# Swap by swap through a minibinder against Methyltransferase type 11

The target is Methyltransferase type 11, from Chloroflexota.

Target sequence: MQIDSTERDELLVKVREAYSSASDNPGDSHPFPLGFDFALSLGYSEELLRSVPQSSVARFTGVSNVSVFAKIPEGSIVLDFGCGGGTDSLIAAAKTGPSGRVYGIDFSTSMLSRACAGASESGVTNVEFREAEGQHIPFADATFDIALVNGIFNLNPDRSGLFQELARVIRPGGVLYGAEIVLREPMDDEEGEGL

Starting binder: MVVLRAKGPDAAEVVVFDADGRERLRVTQDGDTATIERLDDDADDVARYRVLDDADVPSSAFLRFMAAVLSEGITDPDEVVRLLRADRLEPLD

A model of the two together, with the target as the first chain:
Amino acid sequence: MQIDSTERDELLVKVREAYSSASDNPGDSHPFPLGFDFALSLGYSEELLRSVPQSSVARFTGVSNVSVFAKIPEGSIVLDFGCGGGTDSLIAAAKTGPSGRVYGIDFSTSMLSRACAGASESGVTNVEFREAEGQHIPFADATFDIALVNGIFNLNPDRSGLFQELARVIRPGGVLYGAEIVLREPMDDEEGEGL
Amino acid sequence: MVVLRAKGPDAAEVVVFDADGRERLRVTQDGDTATIERLDDDADDVARYRVLDDADVPSSAFLRFMAAVLSEGITDPDEVVRLLRADRLEPLD
Repeated sequence: MQIDSTERDELLVKVREAYSSASDNPGDSHPFPLGFDFALSLGYSEELLRSVPQSSVARFTGVSNVSVFAKIPEGSIVLDFGCGGGTDSLIAAAKTGPSGRVYGIDFSTSMLSRACAGASESGVTNVEFREAEGQHIPFADATFDIALVNGIFNLNPDRSGLFQELARVIRPGGVLYGAEIVLREPMDDEEGEGL
Repeated sequence: MVVLRAKGPDAAEVVVFDADGRERLRVTQDGDTATIERLDDDADDVARYRVLDDADVPSSAFLRFMAAVLSEGITDPDEVVRLLRADRLEPLD
């Protein structure tokens, strides 16, 4: 599809509005899947999901079980880029333990408020959530051992800039775990809604 | 799933997994040599390439290059191989 710069900007506004709506009203109908049953379908176990505040899980909008798949050694400093309601951040916080730390960043203050509430309700103290807009990651070079990026690339118009910032903040020897929907072949016409 | 590892100043690794968690593509850089391993249902395919002369490429630069390729939606191993051979590993931005 050919999209000029103005149409792209309008599309991004609609995407941001849909994301904010999912934060405020996760039980409503949304143009993308979210929540507990969706996370379960992606390979998060029921036991694991029940160990996370349900307000966070209700707002889960990832595309894969990134925080489950990721190998996160105890003591790791972890970035959750696009953390949403905090599900992957809280799972990572449990994995890295009290000697580690997780930083979740998102542009949506509504999602961050929900993530902070979830961490507080669970008594989790090794996680911090910050607002960040655009491609700039508000941390120093080589801060993180591990970065998690769950379903953000397709929603970000400047993916090259995003990857450059991720590479900047991940230390030498660090690891990025990213997930995005990739269609290998077109779906049947009747079922071509994407994931 | 994509896993990007910076292994050292001039060593890096990118691994692409399909939805079933099977490894489909692995690109490893070690100094001035890149190894590309492609897995398909029938057979593995391994090829080695020389990183170009001005590319004592630090692992951060290689990670930025691979990230730029992946950000353009290029997950076809043949396209990745073509870019690695043709473009001297410069970012796509």

Nothing here is measured in a lab: the structures are computed, and every effect is judged from the predicted interface.

## Candidate 1: R24K

The binder's R24, on strand 3, becomes lysine. The arginine has no dependable target contacts, because the model cannot place the starting binder with any certainty. What R24K does, basically, is leave predicted binding about where it was. Lysine keeps the positive charge and the docking stays uncertain, so the starting design remains the incumbent.

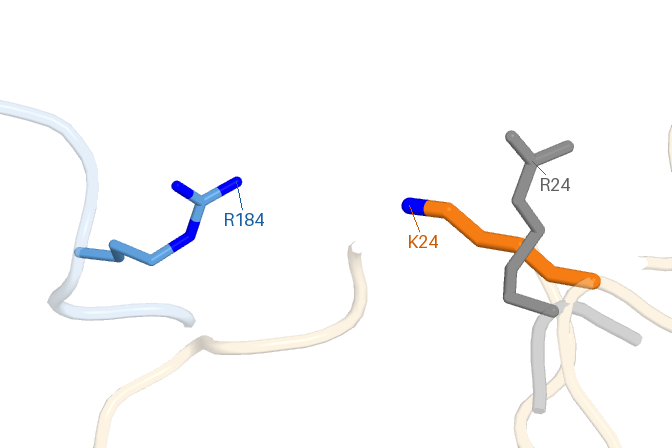
R24K near target R184, with the old side chain in gray, the new one in orange and the target in blue. Throughout, dashed lines are the polar contacts of just the one model drawn; the text counts only contacts that most of the models share.

## Candidate 2: D93E

This swap lengthens the binder's last residue, a loop aspartate with no established partner, by one methylene. Against the target, D93E makes for an essentially unchanged binder in the prediction. The charge is the same, no clear binding mode emerges, and the swap is dropped.

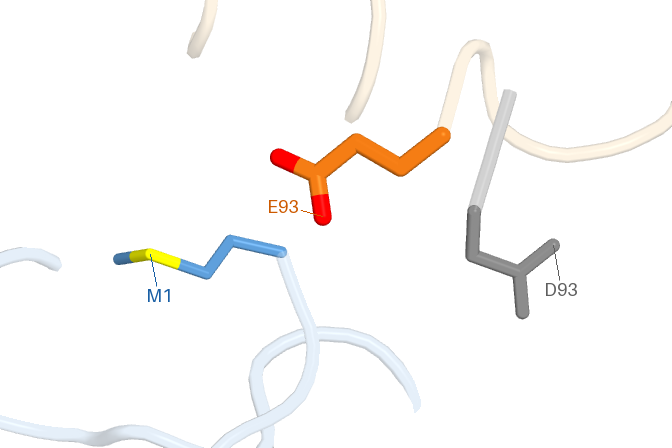
D93E near target M1, with the old binder laid onto the new pose.

## Candidate 3: A67R

On the binder's helix 1, the small A67, which has no reliable contacts to lose, gives way to a long, charged arginine. In the modelled complex, A67R is an affinity-reducing change. Arginine may be too bulky or too polar here, but the placement is too doubtful to show that. Alanine stays.

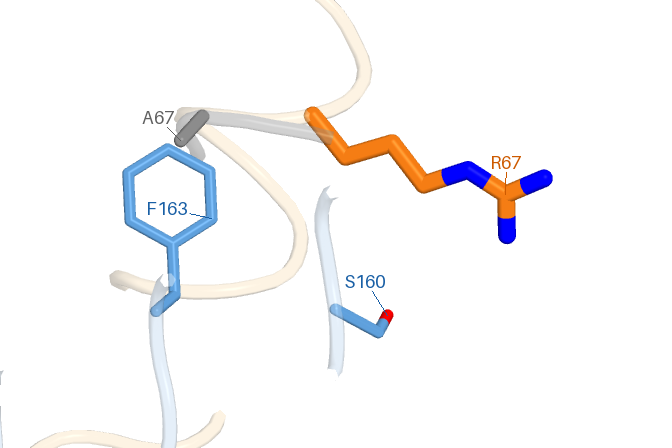
A67R near target S160 and F163, with the old binder laid onto the new pose.

## Candidate 4: V2S

V2, on the binder's strand 1 and without a defined partner, becomes serine. Were the binder to take on V2S, the expected result would be weaker binding. The docking is still unresolved, so contacts offer no explanation. One possibility is that serine, being less hydrophobic and less inclined to form a strand, supports this segment poorly. Valine stays.

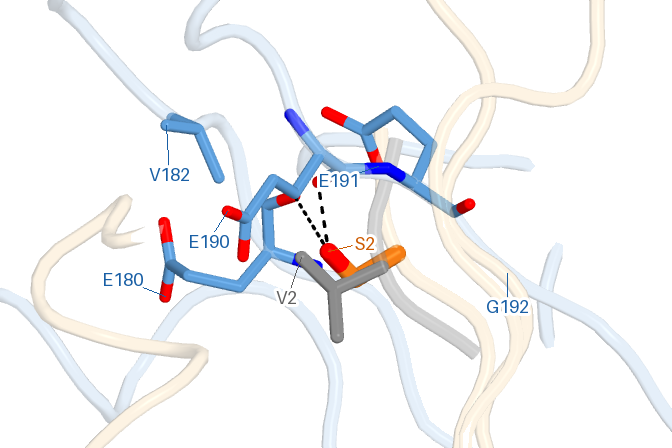
V2S with target E180, V182, E190, E191 and G192, the old binder superposed on the new pose.

## Candidate 5: R24M

Back on strand 3, the binder's R24, still with no assignable contacts, becomes an uncharged methionine. Predicted binding by the R24M variant resembles that of the incumbent. Neither keeping nor removing this charge settles the binder onto the target, and arginine is retained.

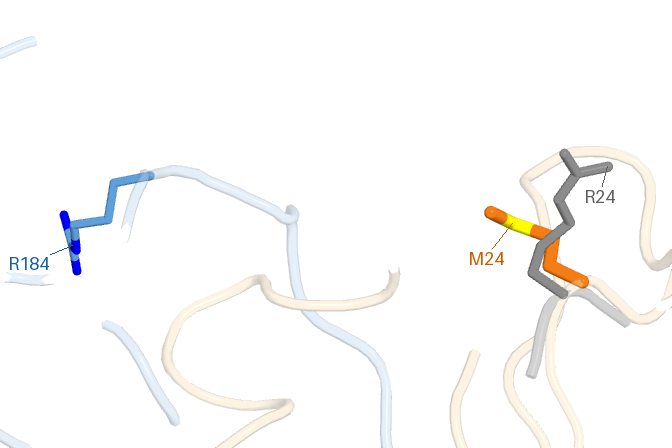
R24M near target R184.

## Candidate 6: V3T and L4V

Two neighbors on the binder's strand 1 change together: V3 becomes the more polar threonine, and L4 the shorter valine. Neither has a trustworthy contact beforehand. What the pair does, basically, is leave modelled binding as it was. Both new residues suit a strand, but the complex remains too ill-defined to say more, and neither is kept.

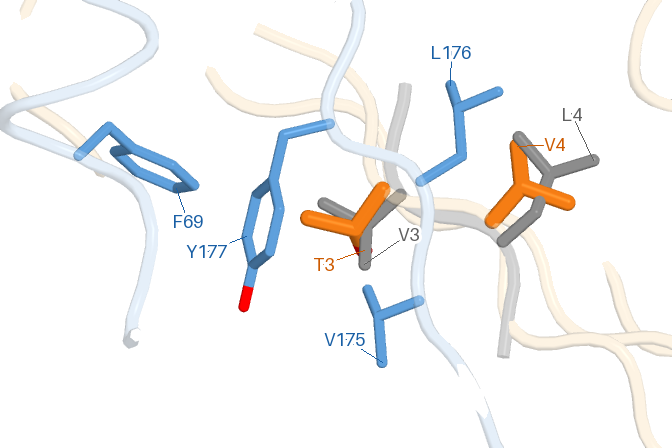
V3T and L4V with target F69, V175, L176 and Y177.

## Candidate 7: T75V

T75, in a binder loop with no known partner, trades its hydroxyl for a methyl group. Against the target, T75V makes for a far better predicted binder, and it becomes the incumbent.

The model now places the binder with confidence, yet V75 only grazes target V182. So slight a contact does not explain so large a gain. The effect may be indirect, with the more hydrophobic residue steadying the binder in a shape that can dock.

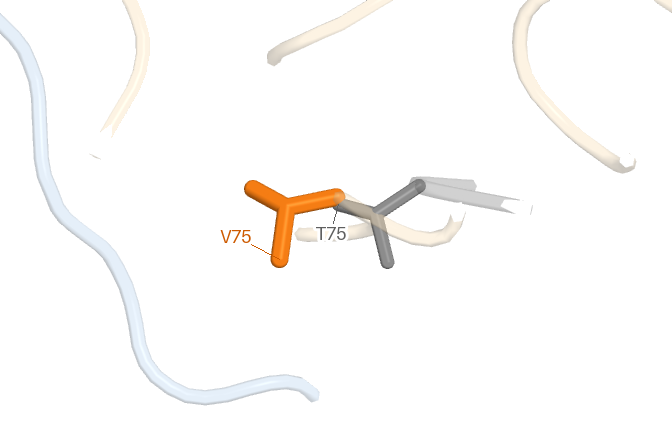
T75V, with the old binder laid onto the new pose and no target residue near enough to draw.

## Candidate 8: F62Y

In the incumbent, F62 on helix 1 rests against target A167 and I170. Tyrosine adds a hydroxyl to the tip of that ring. For the computed complex, F62Y is a strongly affinity-reducing change.

Y62 keeps A167 but loses I170. The binder's M66 also comes off target A167, and its V2 stops packing against target G178. The likely reason is that this snug, nonpolar spot has little room for an extra polar group. Phenylalanine stays.

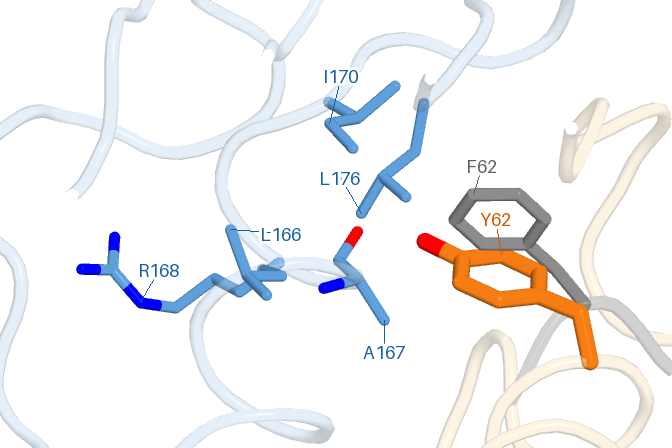
F62Y among target L166, A167, R168, I170 and L176.

## Candidate 9: F17E

The binder's F17, on strand 2, lies against target F69 and is swapped for glutamate. Were the binder to take on F17E, the predicted result would be a large loss of binding. The model can no longer settle on a placement. Putting a charge where two aromatic rings met probably removes an important hydrophobic anchor, and the swap is discarded.

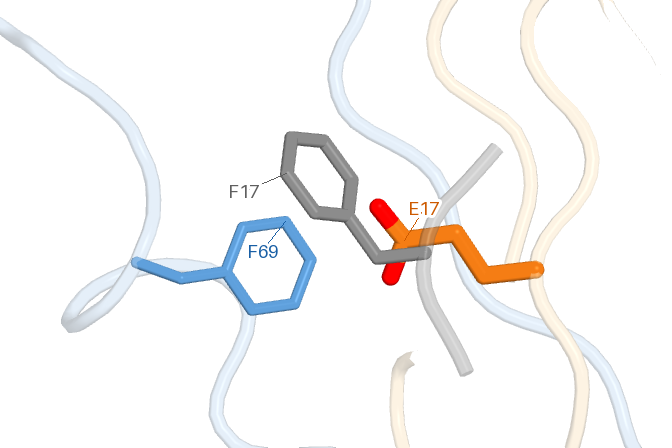
F17E beside target F69.

## Candidate 10: S71M

S71, on the binder's helix 1, has a backbone hydrogen bond with target R159 and touches target F163. Here it becomes methionine. Modelled binding by the S71M variant is much like the incumbent's. M71 still meets F163, but the hydrogen bond is gone. Either that bond matters little or the greasier side chain makes up for it. Serine stays.

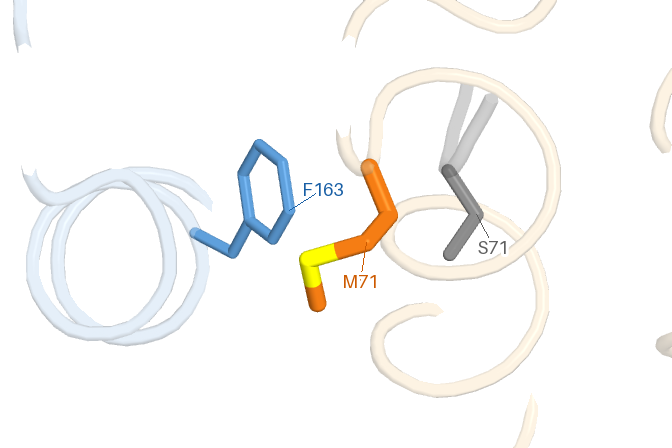
S71M beside target F163.

## Candidate 11: F62W

The binder's F62, still seated on target A167 and I170, now grows to tryptophan. What F62W does, basically, is reduce predicted binding.

W62 holds both contacts and even reaches target L176, but the binder's M66 again loses target A167. Since both larger rings cost that contact, crowding is a plausible cause, and touching more of the target does not make up for it. The incumbent stands.

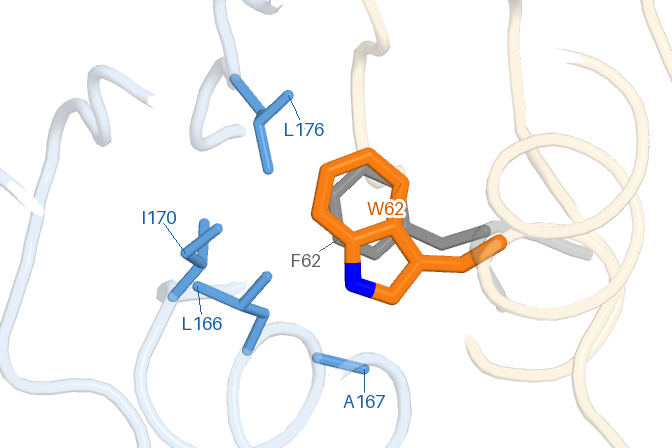
F62W among target L166, A167, I170 and L176.

## Candidate 12: L63V and I74T

The binder's L63, on helix 1 against target F163 and Q164, shrinks to valine. Its loop residue I74, which just brushes target V182, becomes threonine. Against the target, the two swaps make for a better binder in the model, and both are carried forward.

V63 keeps the same partners, while T74 lightly touches target I181 and V182. A shorter side chain might let the helix sit more comfortably, or threonine might suit the loop better. The contacts hardly change, and neither swap is tested alone, so the credit cannot be divided.

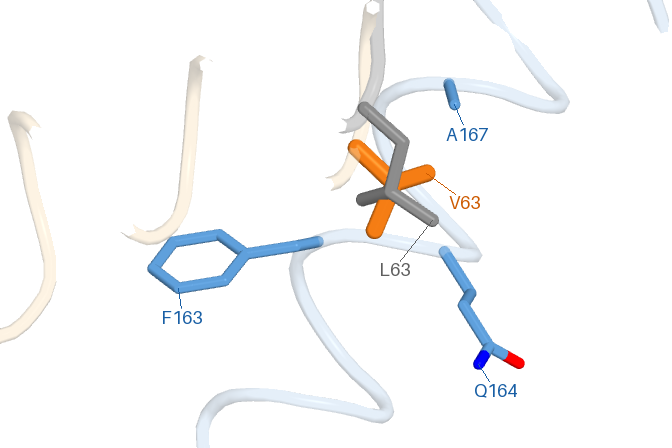
L63V with target F163, Q164 and A167.

## Candidate 13: A6K

A6, on the binder's strand 1, forms backbone-to-backbone hydrogen bonds with target G173 and G174. It is replaced by lysine. For the binder in complex with the target, A6K is predicted to be an affinity-enhancing change, and it joins the incumbent.

K6 preserves those bonds, lies along target I170 and P172, and hydrogen-bonds to the backbone of target A167 and I170. The binder's L70 also gains contact with target F153. Lysine seems to serve twice over: its hydrocarbon stem packs against the loop, while its amine can satisfy carbonyls at the end of the target helix.

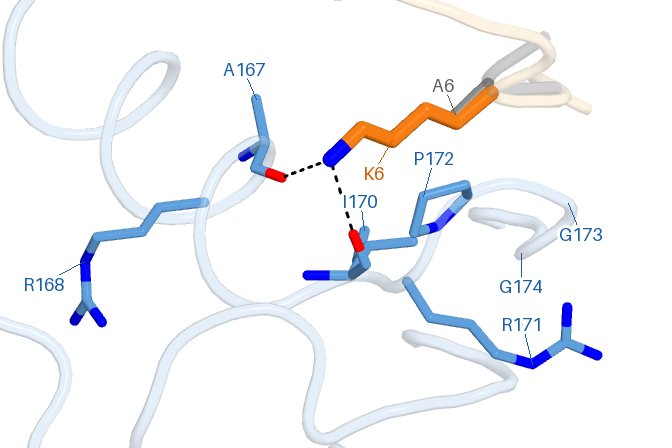
A6K with target A167, R168 and the stretch from I170 to G174.

## Candidate 14: S59H

S59, a binder loop residue with no consistent target contact, becomes histidine. Were the binder to take on S59H, no real change in binding would be expected. H59 does reach target Q164, but this peripheral contact apparently adds little, and the swap is left out.

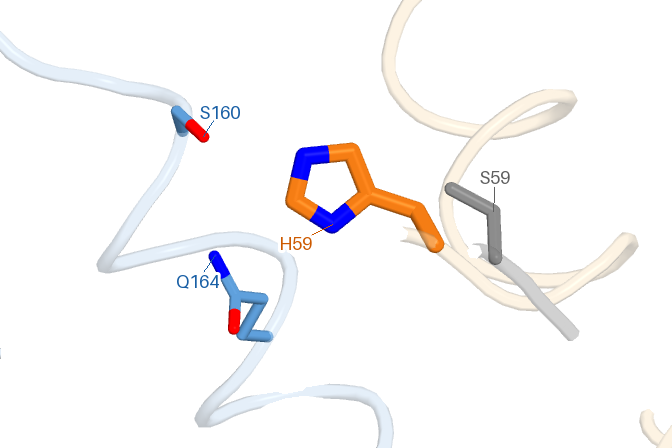
S59H near target S160 and Q164.

## Candidate 15: L4G

L4, on the binder's strand 1, engages target L176 through both backbone hydrogen bonding and packing. Glycine removes its side chain altogether. Predicted binding by the L4G variant trails far behind the incumbent's.

The backbone pairing survives, but the packing does not. The binder's F62 now touches L176, while its M66 loses target L166 and A167 and its V2 no longer packs against target G178. This looks like a hydrophobic cluster rearranging around a cavity, and glycine may loosen the strand too. Leucine stays.

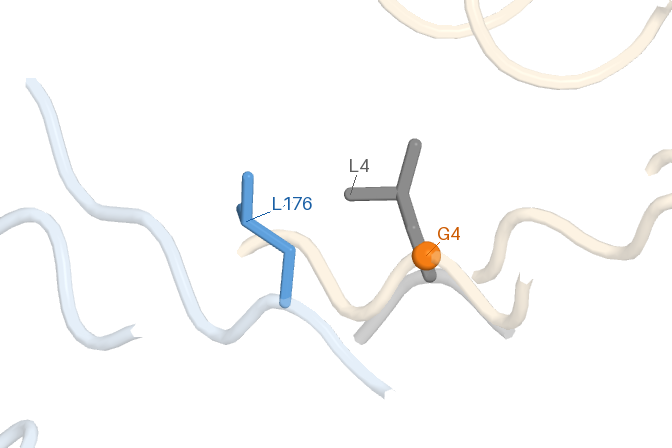
L4G opposite target L176.

## Candidate 16: L4V and K6I

The binder's L4, paired with target L176, becomes valine. Its K6, which reaches target A167, I170 and P172 and pairs with G173 and G174, becomes isoleucine. What these swaps do, basically, is cut predicted binding sharply.

Both positions keep their backbone bonds, and V4 still rests on L176, but I6 has none of lysine's side-chain contacts. The binder shifts, losing the packing of V2 against target G178 and of F62 against target A167 and I170. Losing lysine is a plausible cause, though the shorter V4 may contribute: its only other appearance is alongside V3T, in an uncertain complex. Neither swap is kept.

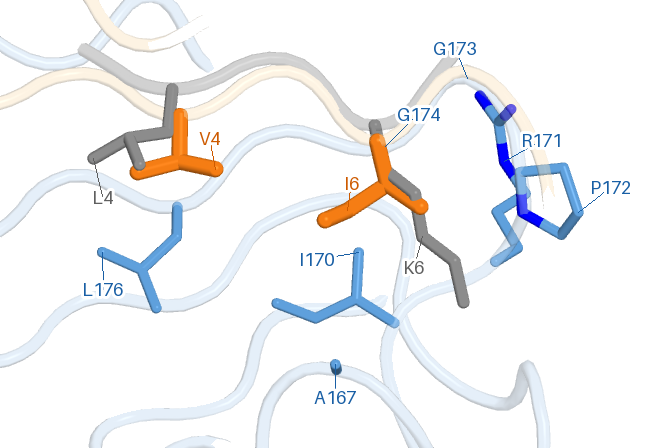
K6I and L4V with target A167, I170 to G174, and L176.

## The resulting design

The best design carries T75V, L63V, I74T and A6K. It is predicted to bind far better than the start, with a confidently modelled interface.

Final binder: MVVLRKKGPDAAEVVVFDADGRERLRVTQDGDTATIERLDDDADDVARYRVLDDADVPSSAFVRFMAAVLSEGTVDPDEVVRLLRADRLEPLD

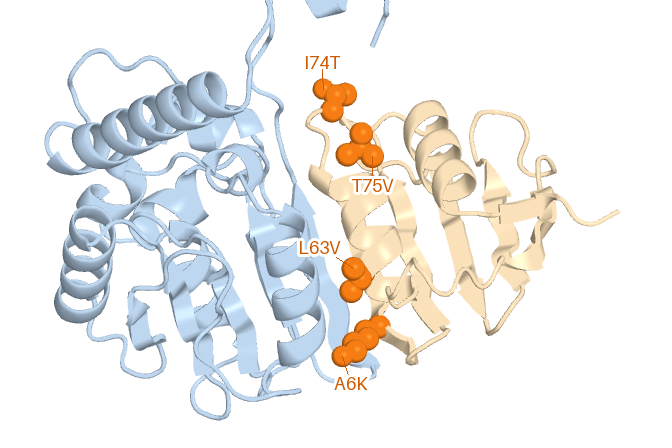
The whole final complex, with the target in pale blue, the binder in pale orange and the side chains that differ from the start as orange spheres.

## What this target wants from a binder

The predictions favor a binder strand that pairs with the target's G173 to G178 strand through the backbones of positions 2, 4 and 6. They prefer hydrophobic V2 and L4, and a lysine at 6 that reaches the target backbone at A167 and I170. Alongside, the binder's M1, V3 and aromatic F17 cover target F69.

They also favor a nonpolar helix face. The binder's F62 meets target A167 and I170, while its V63, M66, A67 and L70 gather around target F163. Position 62 does best with phenylalanine among the rings tried, and the small alanine at 67 is preferred to arginine. Valine at binder position 75 is strongly favored over threonine, although it hardly touches the target.

The binder changes to avoid, by these predictions, are a larger ring at 62, glutamate at 17, arginine at 67, serine at 2, glycine at 4, and L4V combined with K6I.